Designing a nanobody against a GGDEF domain protein

The target is a GGDEF domain-containing protein from Actinomycetota, and the sequence used may be just one domain of it.

Target sequence: MEERLTYRGHENTLFSHDGIHDSQTHLAAPTYFYEQLKQEIALSDRTGEMFSLIRVIFNRSNNEGESVEAKIGAADILYFSEALKDLTRKQDCVARVGVNECVILVRARASNVEALLSRLLHSHKLTVENTLQISCATVEFAPGEKALTILNRLDAMSLSTR

Starting nanobody: QVQLQESGGGLVQAGGSLRLSCAKSGRTRRLGRAGWFRQAPGKEREFVAAINLRLGITNYADSVKGRFTILRDKGMNTAYLQMNSLEPEDTAVYYCAASSRLSEDTDEFDFWGQGTQVTVSS

Predicted structure:
Amino acid sequence: MEERLTYRGHENTLFSHDGIHDSQTHLAAPTYFYEQLKQEIALSDRTGEMFSLIRVIFNRSNNEGESVEAKIGAADILYFSEALKDLTRKQDCVARVGVNECVILVRARASNVEALLSRLLHSHKLTVENTLQISCATVEFAPGEKALTILNRLDAMSLSTR
Amino acid sequence: QVQLQESGGGLVQAGGSLRLSCAKSGRTRRLGRAGWFRQAPGKEREFVAAINLRLGITNYADSVKGRFTILRDKGMNTAYLQMNSLEPEDTAVYYCAASSRLSEDTDEFDFWGQGTQVTVSS
Repeated sequence: MEERLTYRGHENTLFSHDGIHDSQTHLAAPTYFYEQLKQEIALSDRTGEMFSLIRVIFNRSNNEGESVEAKIGAADILYFSEALKDLTRKQDCVARVGVNECVILVRARASNVEALLSRLLHSHKLTVENTLQISCATVEFAPGEKALTILNRLDAMSLSTR
Repeated sequence: QVQLQESGGGLVQAGGSLRLSCAKSGRTRRLGRAGWFRQAPGKEREFVAAINLRLGITNYADSVKGRFTILRDKGMNTAYLQMNSLEPEDTAVYYCAASSRLSEDTDEFDFWGQGTQVTVSS
């Protein structure tokens, strides 16, 4: 009858990091991502090569296909992170910025990220095998933008859910 | 509109600790930045700490570095202020503040709480 105390806690949805990598998934930490974003802006300003940011949010679907936000567990987070790493290239930066939220920096114009978005939104690993519902938004870097400006634009974009 | 309400203030002995919390209500728009300010009687409101809620980047006033820690809440929608090693000079009304945008500017906060009193006795 005695409830085991919170000392062990619920580590399933823990979001913590060392400033470089997320402790649970080993994806980039937010501050590391921010430094990478600033570097990419500087590179883009010098070379003219464009890049895009993708915001990805995942939730667990219920039996009726609706998202059930509060039921994301550690296994879901690990499946999600592995699927993102599998779908991205080593030059892409994938960061975990919240319990169920990631941002991806992709060296491609928005028109060229459609294949990545399609693979992500229709990923059998994420949506069928793990019953995760994926929502995404994308912005392309505009020359002259600063890092927080493009992140604010990304936060304002409507999400596309499957 | 966003409404903010502080809690966790009170009376504490020098060397003690308090944790201030900020409750958000009203519109559900996600906040980009949260901070804490304080105002002692007869003085101007001064910056204490701020955090970028998306990135976790923190800033602290020199007077509180090493003693205070600003932390994002579970929903990353507001921030706590953990205050350790409190001194009588920390006595003030503490205000939670927020902005809907990500910013590195220390002077851009759009929403303010009513304040909570922290009193540190000798």

The site of interest spans helices and strands, with both hydrophobic and charged side chains. All structures here come from a model, and every effect on binding is predicted by scoring those interfaces rather than measured. Numbering runs sequentially along each chain, not by an antibody scheme.

Each mutant carries substitutions in the nanobody and is compared with the template, the best design so far. The first template is the starting nanobody, which the model cannot place on the target with confidence.

1. What happens on changing arginine 30 to glutamine, isoleucine 57 to lysine and leucine 102 to tyrosine? These sit in the binding loops CDR1, CDR2 and CDR3 respectively, with no known contacts. The mutant ranks worse. Its placement is also uncertain, so contacts cannot explain why.

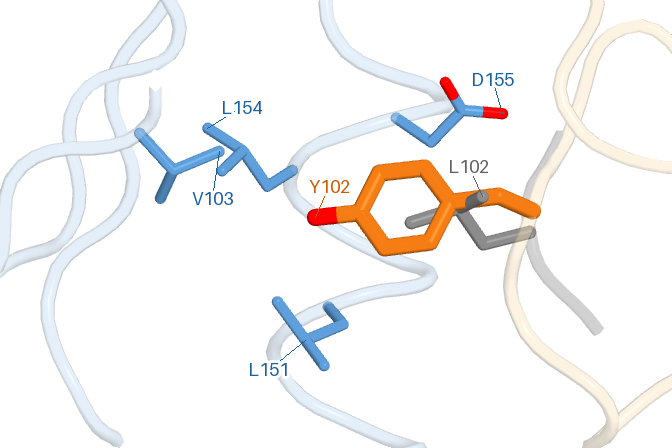
Leucine 102 to tyrosine near target Val103, Leu151, Leu154 and Asp155, with the old binder overlaid on the new pose, the old side chain gray, the new one orange and target residues blue. Dashes in these pictures mark polar contacts in a single prediction; the text counts only contacts that most of the models share.

2. What about arginine 54 to phenylalanine in CDR2, with leucine 102 to isoleucine? Neither original residue has an established partner. By the model, binding becomes less likely. Trading a charge for an aromatic ring yields no reliable pose in this combination.

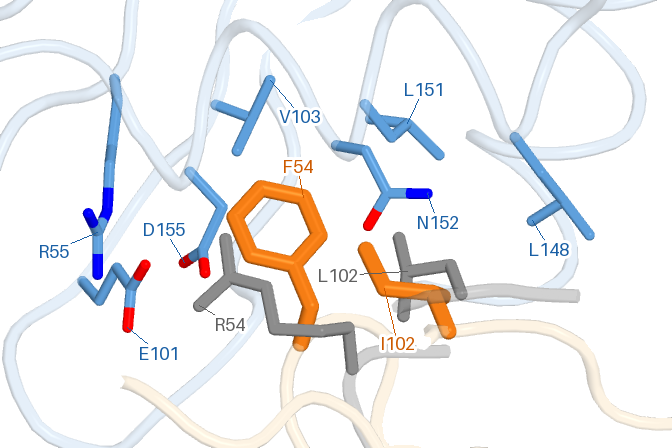
Arginine 54 to phenylalanine and leucine 102 to isoleucine, with target Arg55, Leu148, Leu151 and Asp155.

3. How does the nanobody respond to arginine 30 to glutamate, arginine 101 to threonine and serine 103 to glutamine? The contacts of these CDR1 and CDR3 residues are unknown. It ranks worse. The loops become more negative, but no dependable interface emerges to interpret.

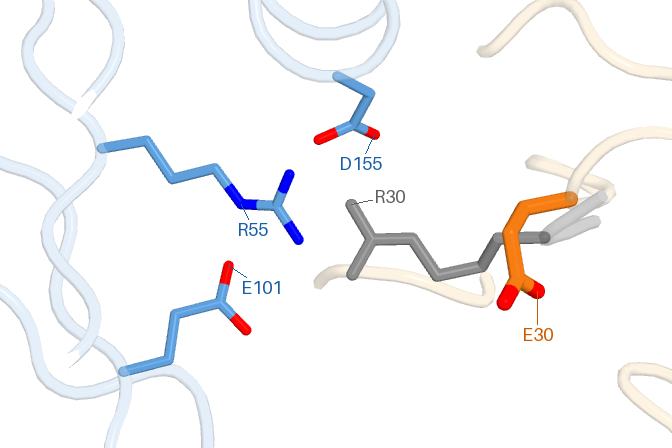
Arginine 30 to glutamate, with target Arg55, Glu101 and Asp155.

4. What comes of arginine 54 to lysine, leucine 102 to tyrosine and glutamate 104 to lysine? These CDR2 and CDR3 residues have no defined partners either. The model finds this mutant less likely to bind. It reverses a charge in CDR3, yet its position stays unresolved.

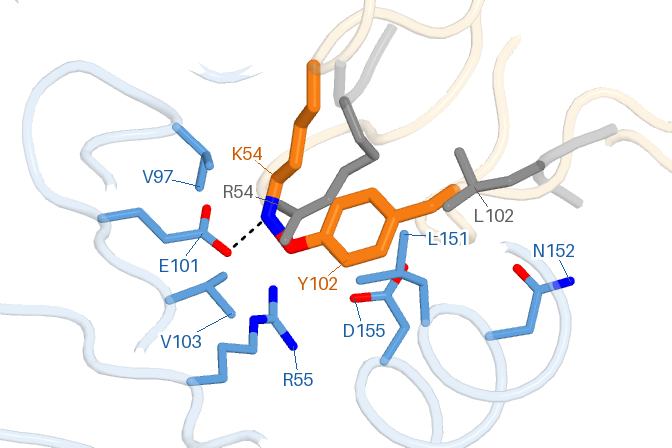
Leucine 102 to tyrosine and arginine 54 to lysine, with target Arg55, Val97, Leu151 and Asp155.

5. Suppose only CDR3 changes, with arginine 101 to lysine and serine 103 to arginine? Neither has known contacts. The result ranks below the template. The extra positive charge comes without a trustworthy pose.

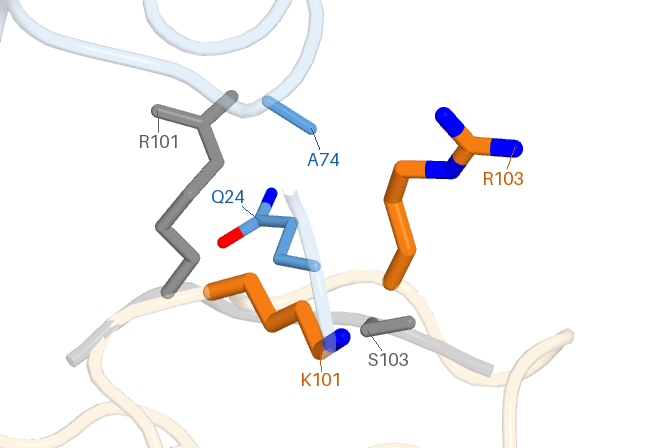
Arginine 101 to lysine and serine 103 to arginine near target Gln24 and Ala74, with the old binder overlaid on the new pose.

6. What follows from arginine 54 to serine and serine 103 to alanine? What they touch in the template is undetermined. Binding is predicted to be less likely. These smaller side chains leave the docking uncertain, and the cause unclear.

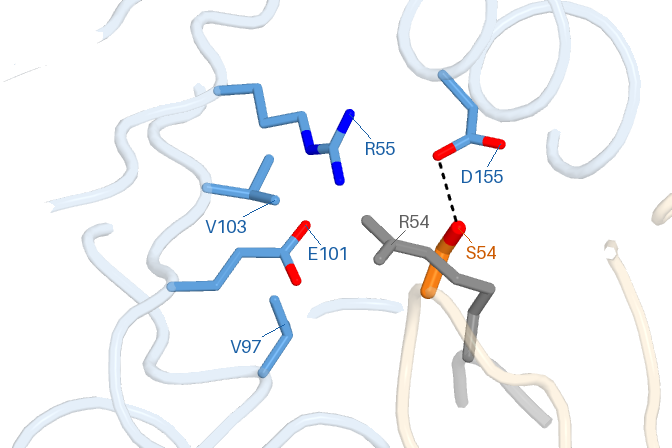
Arginine 54 to serine, with target Arg55, Val97, Glu101 and Asp155.

7. How do leucine 55 to phenylalanine, arginine 101 to lysine and leucine 102 to histidine fare? The first lies in CDR2 and the others in CDR3, all without assigned contacts. The mutant ranks worse. Rings replace both leucines, but the model still cannot settle on a placement.

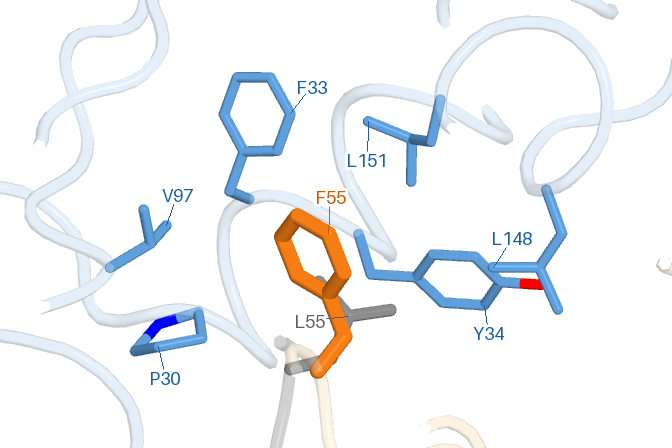
Leucine 55 to phenylalanine, with target Pro30, Tyr34, Val97 and Leu151.

8. What about leucine 55 to isoleucine, with aspartate 107 to threonine in CDR3? Again, the old residues have no established contacts. This mutant is more likely to bind, by the model, and becomes the template.

A credible pose appears, with nanobody Ile55 resting against target Tyr34 and Leu151, while Thr107 makes no lasting contact. Isoleucine's branching may suit that hydrophobic patch, or losing the aspartate's charge may help indirectly. The pair cannot be separated here.

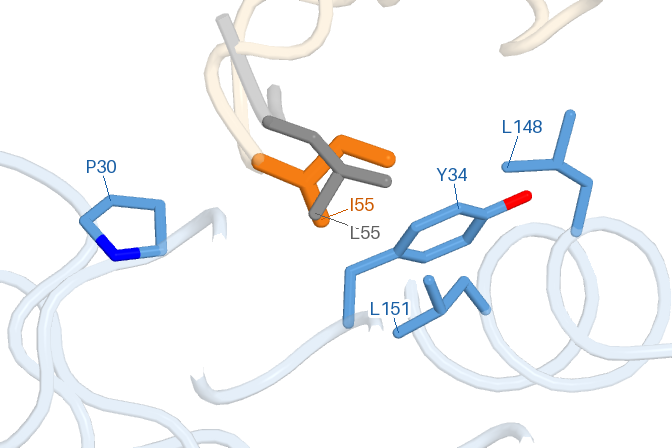
Leucine 55 to isoleucine, with target Pro30, Tyr34, Leu148 and Leu151.

9. What is the effect of glycine 32 to isoleucine in CDR1, with asparagine 52 to isoleucine and arginine 54 to phenylalanine in CDR2? Gly32 and Asn52 have no consistent partners, while Arg54 lies against target Val97 and forms a salt bridge with Asp155. The mutant ranks better, and all three substitutions carry forward.

The pose changes. Ile32 meets target Asn152, Ile52 meets Leu148, and Phe54 nestles among Arg55, Val103, Leu151, Leu154 and Asp155. Added hydrophobic burial probably outweighs the lost salt bridge. Phe54 also appears in mutant 2, which ranks worse, so any benefit seems to depend on the other residues present.

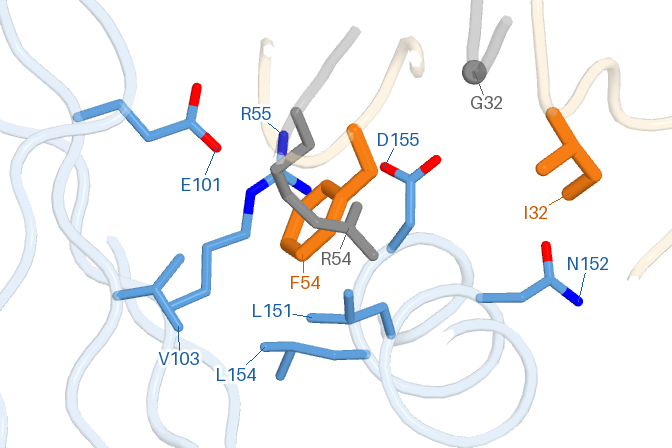
Arginine 54 to phenylalanine and glycine 32 to isoleucine, with target Arg55, Leu151, Asn152, Leu154 and Asp155.

10. What if the changes are arginine 30 to methionine and, in CDR3, threonine 106 to serine? Arg30 now forms a salt bridge with target Asp155 and leans on Ala156, whereas Thr106 has no regular partner. The model judges binding far less likely.

The pose becomes unreliable. Methionine is long but uncharged, so losing the salt bridge is a plausible cause, though Ser106 may contribute.

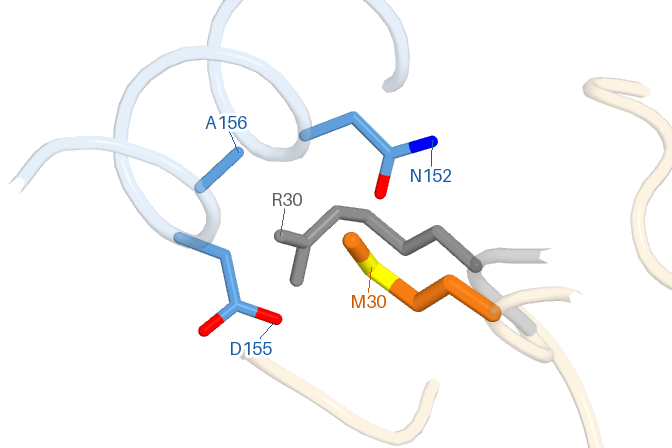
Arginine 30 to methionine, with target Asn152, Asp155 and Ala156.

11. How do isoleucine 57 to valine and threonine 58 to valine play out in CDR2? Ile57 lies against target Pro30, Thr31 and Tyr34, and Thr58 makes no stable contact. The mutant ranks far better and is the new template.

Val57 keeps Pro30 and Tyr34, while Val58 just grazes Thr31. As the pose shifts, nanobody Ile52 gains target Tyr34, nanobody Leu102 gains Thr149, and nanobody Glu104 leaves Leu148. A shorter side chain at 57 may let the loops seat more snugly, although neither valine is tested alone.

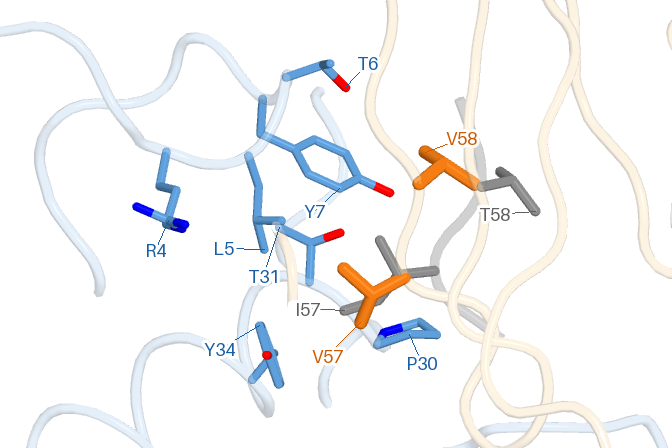
Isoleucine 57 to valine and threonine 58 to valine, with target Pro30, Thr31 and Tyr34.

12. What results from isoleucine 55 to leucine and glutamate 104 to tyrosine? Ile55 contacts target Tyr34, Val97 and Leu151, and Glu104 both lies against Tyr34 and hydrogen-bonds to it. Binding is far less likely, by the model.

No dependable pose remains. Both substitutions alter partners of target Tyr34, so the changed branching, the lost carboxylate or both could be responsible.

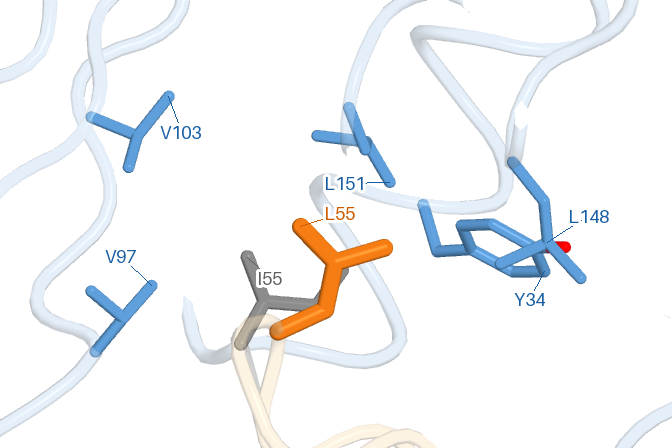
Isoleucine 55 to leucine near target Tyr34, Val97 and Leu151, with the mutant overlaid on the earlier pose.

13. And arginine 30 to glutamine, leucine 102 to isoleucine and serine 103 to threonine? Arg30 hydrogen-bonds to target Asn152, pairs with Asp155 and touches Ala156. Leu102 rests on target Leu148, Thr149 and Asn152, and Ser103 brushes Leu148. This mutant ranks worse.

Ile102 and Thr103 keep the same partners, but Gln30 has only a hydrogen bond to Asp155. The pose shifts, and nanobody Glu104 no longer lies against target Tyr34. As with methionine, the missing charge at 30 is a likely, though unisolated, cause.

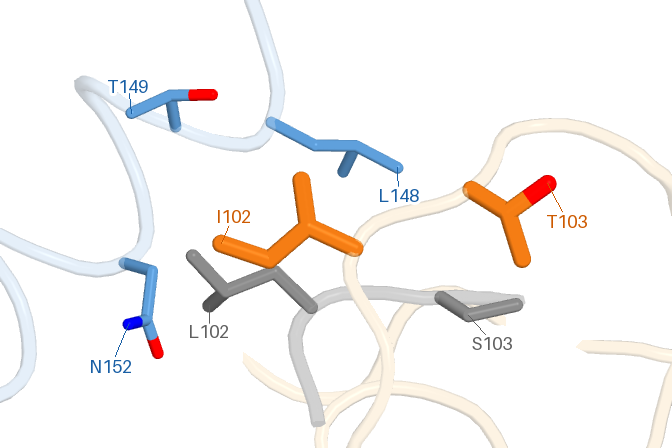
Leucine 102 to isoleucine and serine 103 to threonine, with target Leu148, Thr149 and Asn152.

14. What do serine 103 to methionine and glutamate 104 to tryptophan do? Ser103 lightly touches target Leu148, and Glu104 holds Tyr34. The design ranks far worse.

Neither new side chain finds a steady partner. In the shifted pose, nanobody Ile55 loses target Leu151, and nanobody Leu102 loses Leu148 and Thr149. The added bulk may push CDR3 away, on top of the lost hydrogen bond.

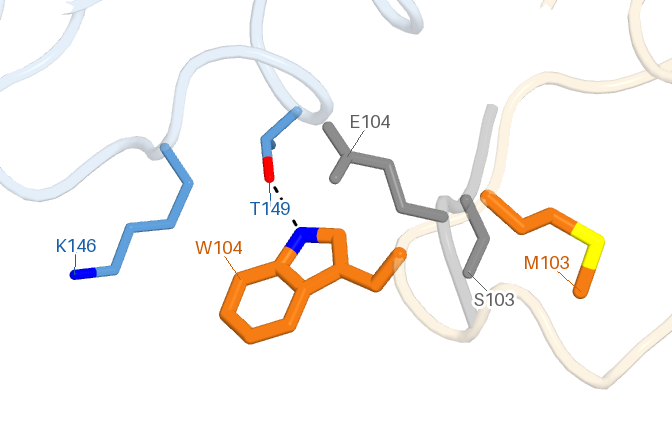
Glutamate 104 to tryptophan and serine 103 to methionine near target Lys146 and Thr149, with the old binder overlaid on the new pose.

15. What happens with glycine 56 to leucine in CDR2, alongside glutamate 104 to tryptophan? Gly56 skims target Pro30, while Glu104 bonds to Tyr34. The model rates the mutant far less likely to bind.

Leu56 only brushes target Pro30 and Val97, and Trp104 grazes Leu148. The pose moves, taking nanobody Arg30 off target Ala156 and nanobody Phe54 off Arg55 and Leu154. Every replacement of Glu104 accompanies a worse rank, which suggests it matters, though losing glycine's flexibility could also hurt.

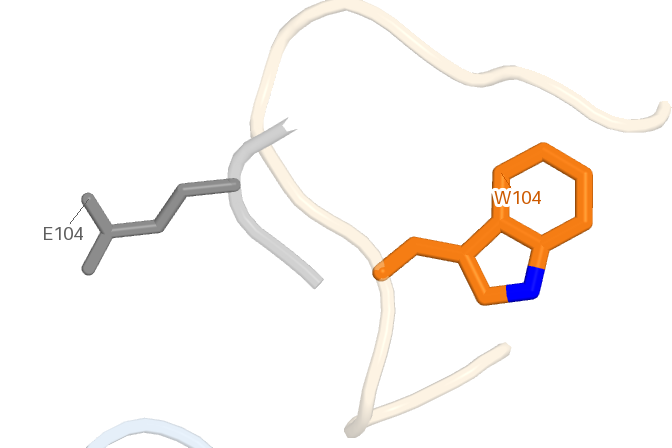
Glutamate 104 to tryptophan, with the old binder overlaid on the new pose and no target residue near enough to draw.

The best design overall is mutant 11, which includes the substitutions of mutants 8 and 9. It ranks far better than the start, and its modelled interface is confident.

Final nanobody: QVQLQESGGGLVQAGGSLRLSCAKSGRTRRLIRAGWFRQAPGKEREFVAAIILFIGVVNYADSVKGRFTILRDKGMNTAYLQMNSLEPEDTAVYYCAASSRLSEDTTEFDFWGQGTQVTVSS

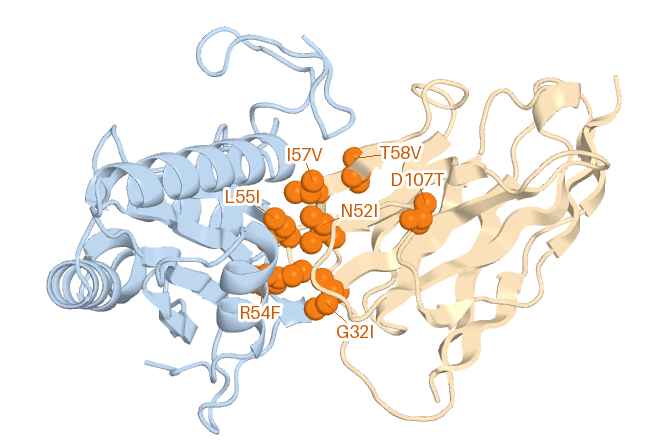
The final complex, with the target pale blue, the nanobody pale orange and side chains that differ from the start as orange spheres.

The predictions favor a hydrophobic CDR2 against this target. Nanobody Phe54 supplies a ring beside target Arg55, Leu151, Leu154 and Asp155. The branched Ile52, Ile55 and Val57 gather around target Tyr34, also reaching Leu148, Val97 and Pro30 respectively. Nanobody Ile32 and Leu102 extend this cover to target Asn152 and its surroundings.

Polar anchors complete the modelled interface: a positive Arg30 for target Asp155, and Glu104 as a hydrogen-bond partner for target Tyr34. In the framework, nanobody Arg72 bonds to the backbone of target Val97 and nanobody Lys74 pairs with target Glu69, though neither is varied here.

The predictions argue against removing the charge at nanobody position 30, placing an aromatic residue at 104, or adding bulk at 56 or 103. Since substitutions always come in groups, each of these preferences is an inference.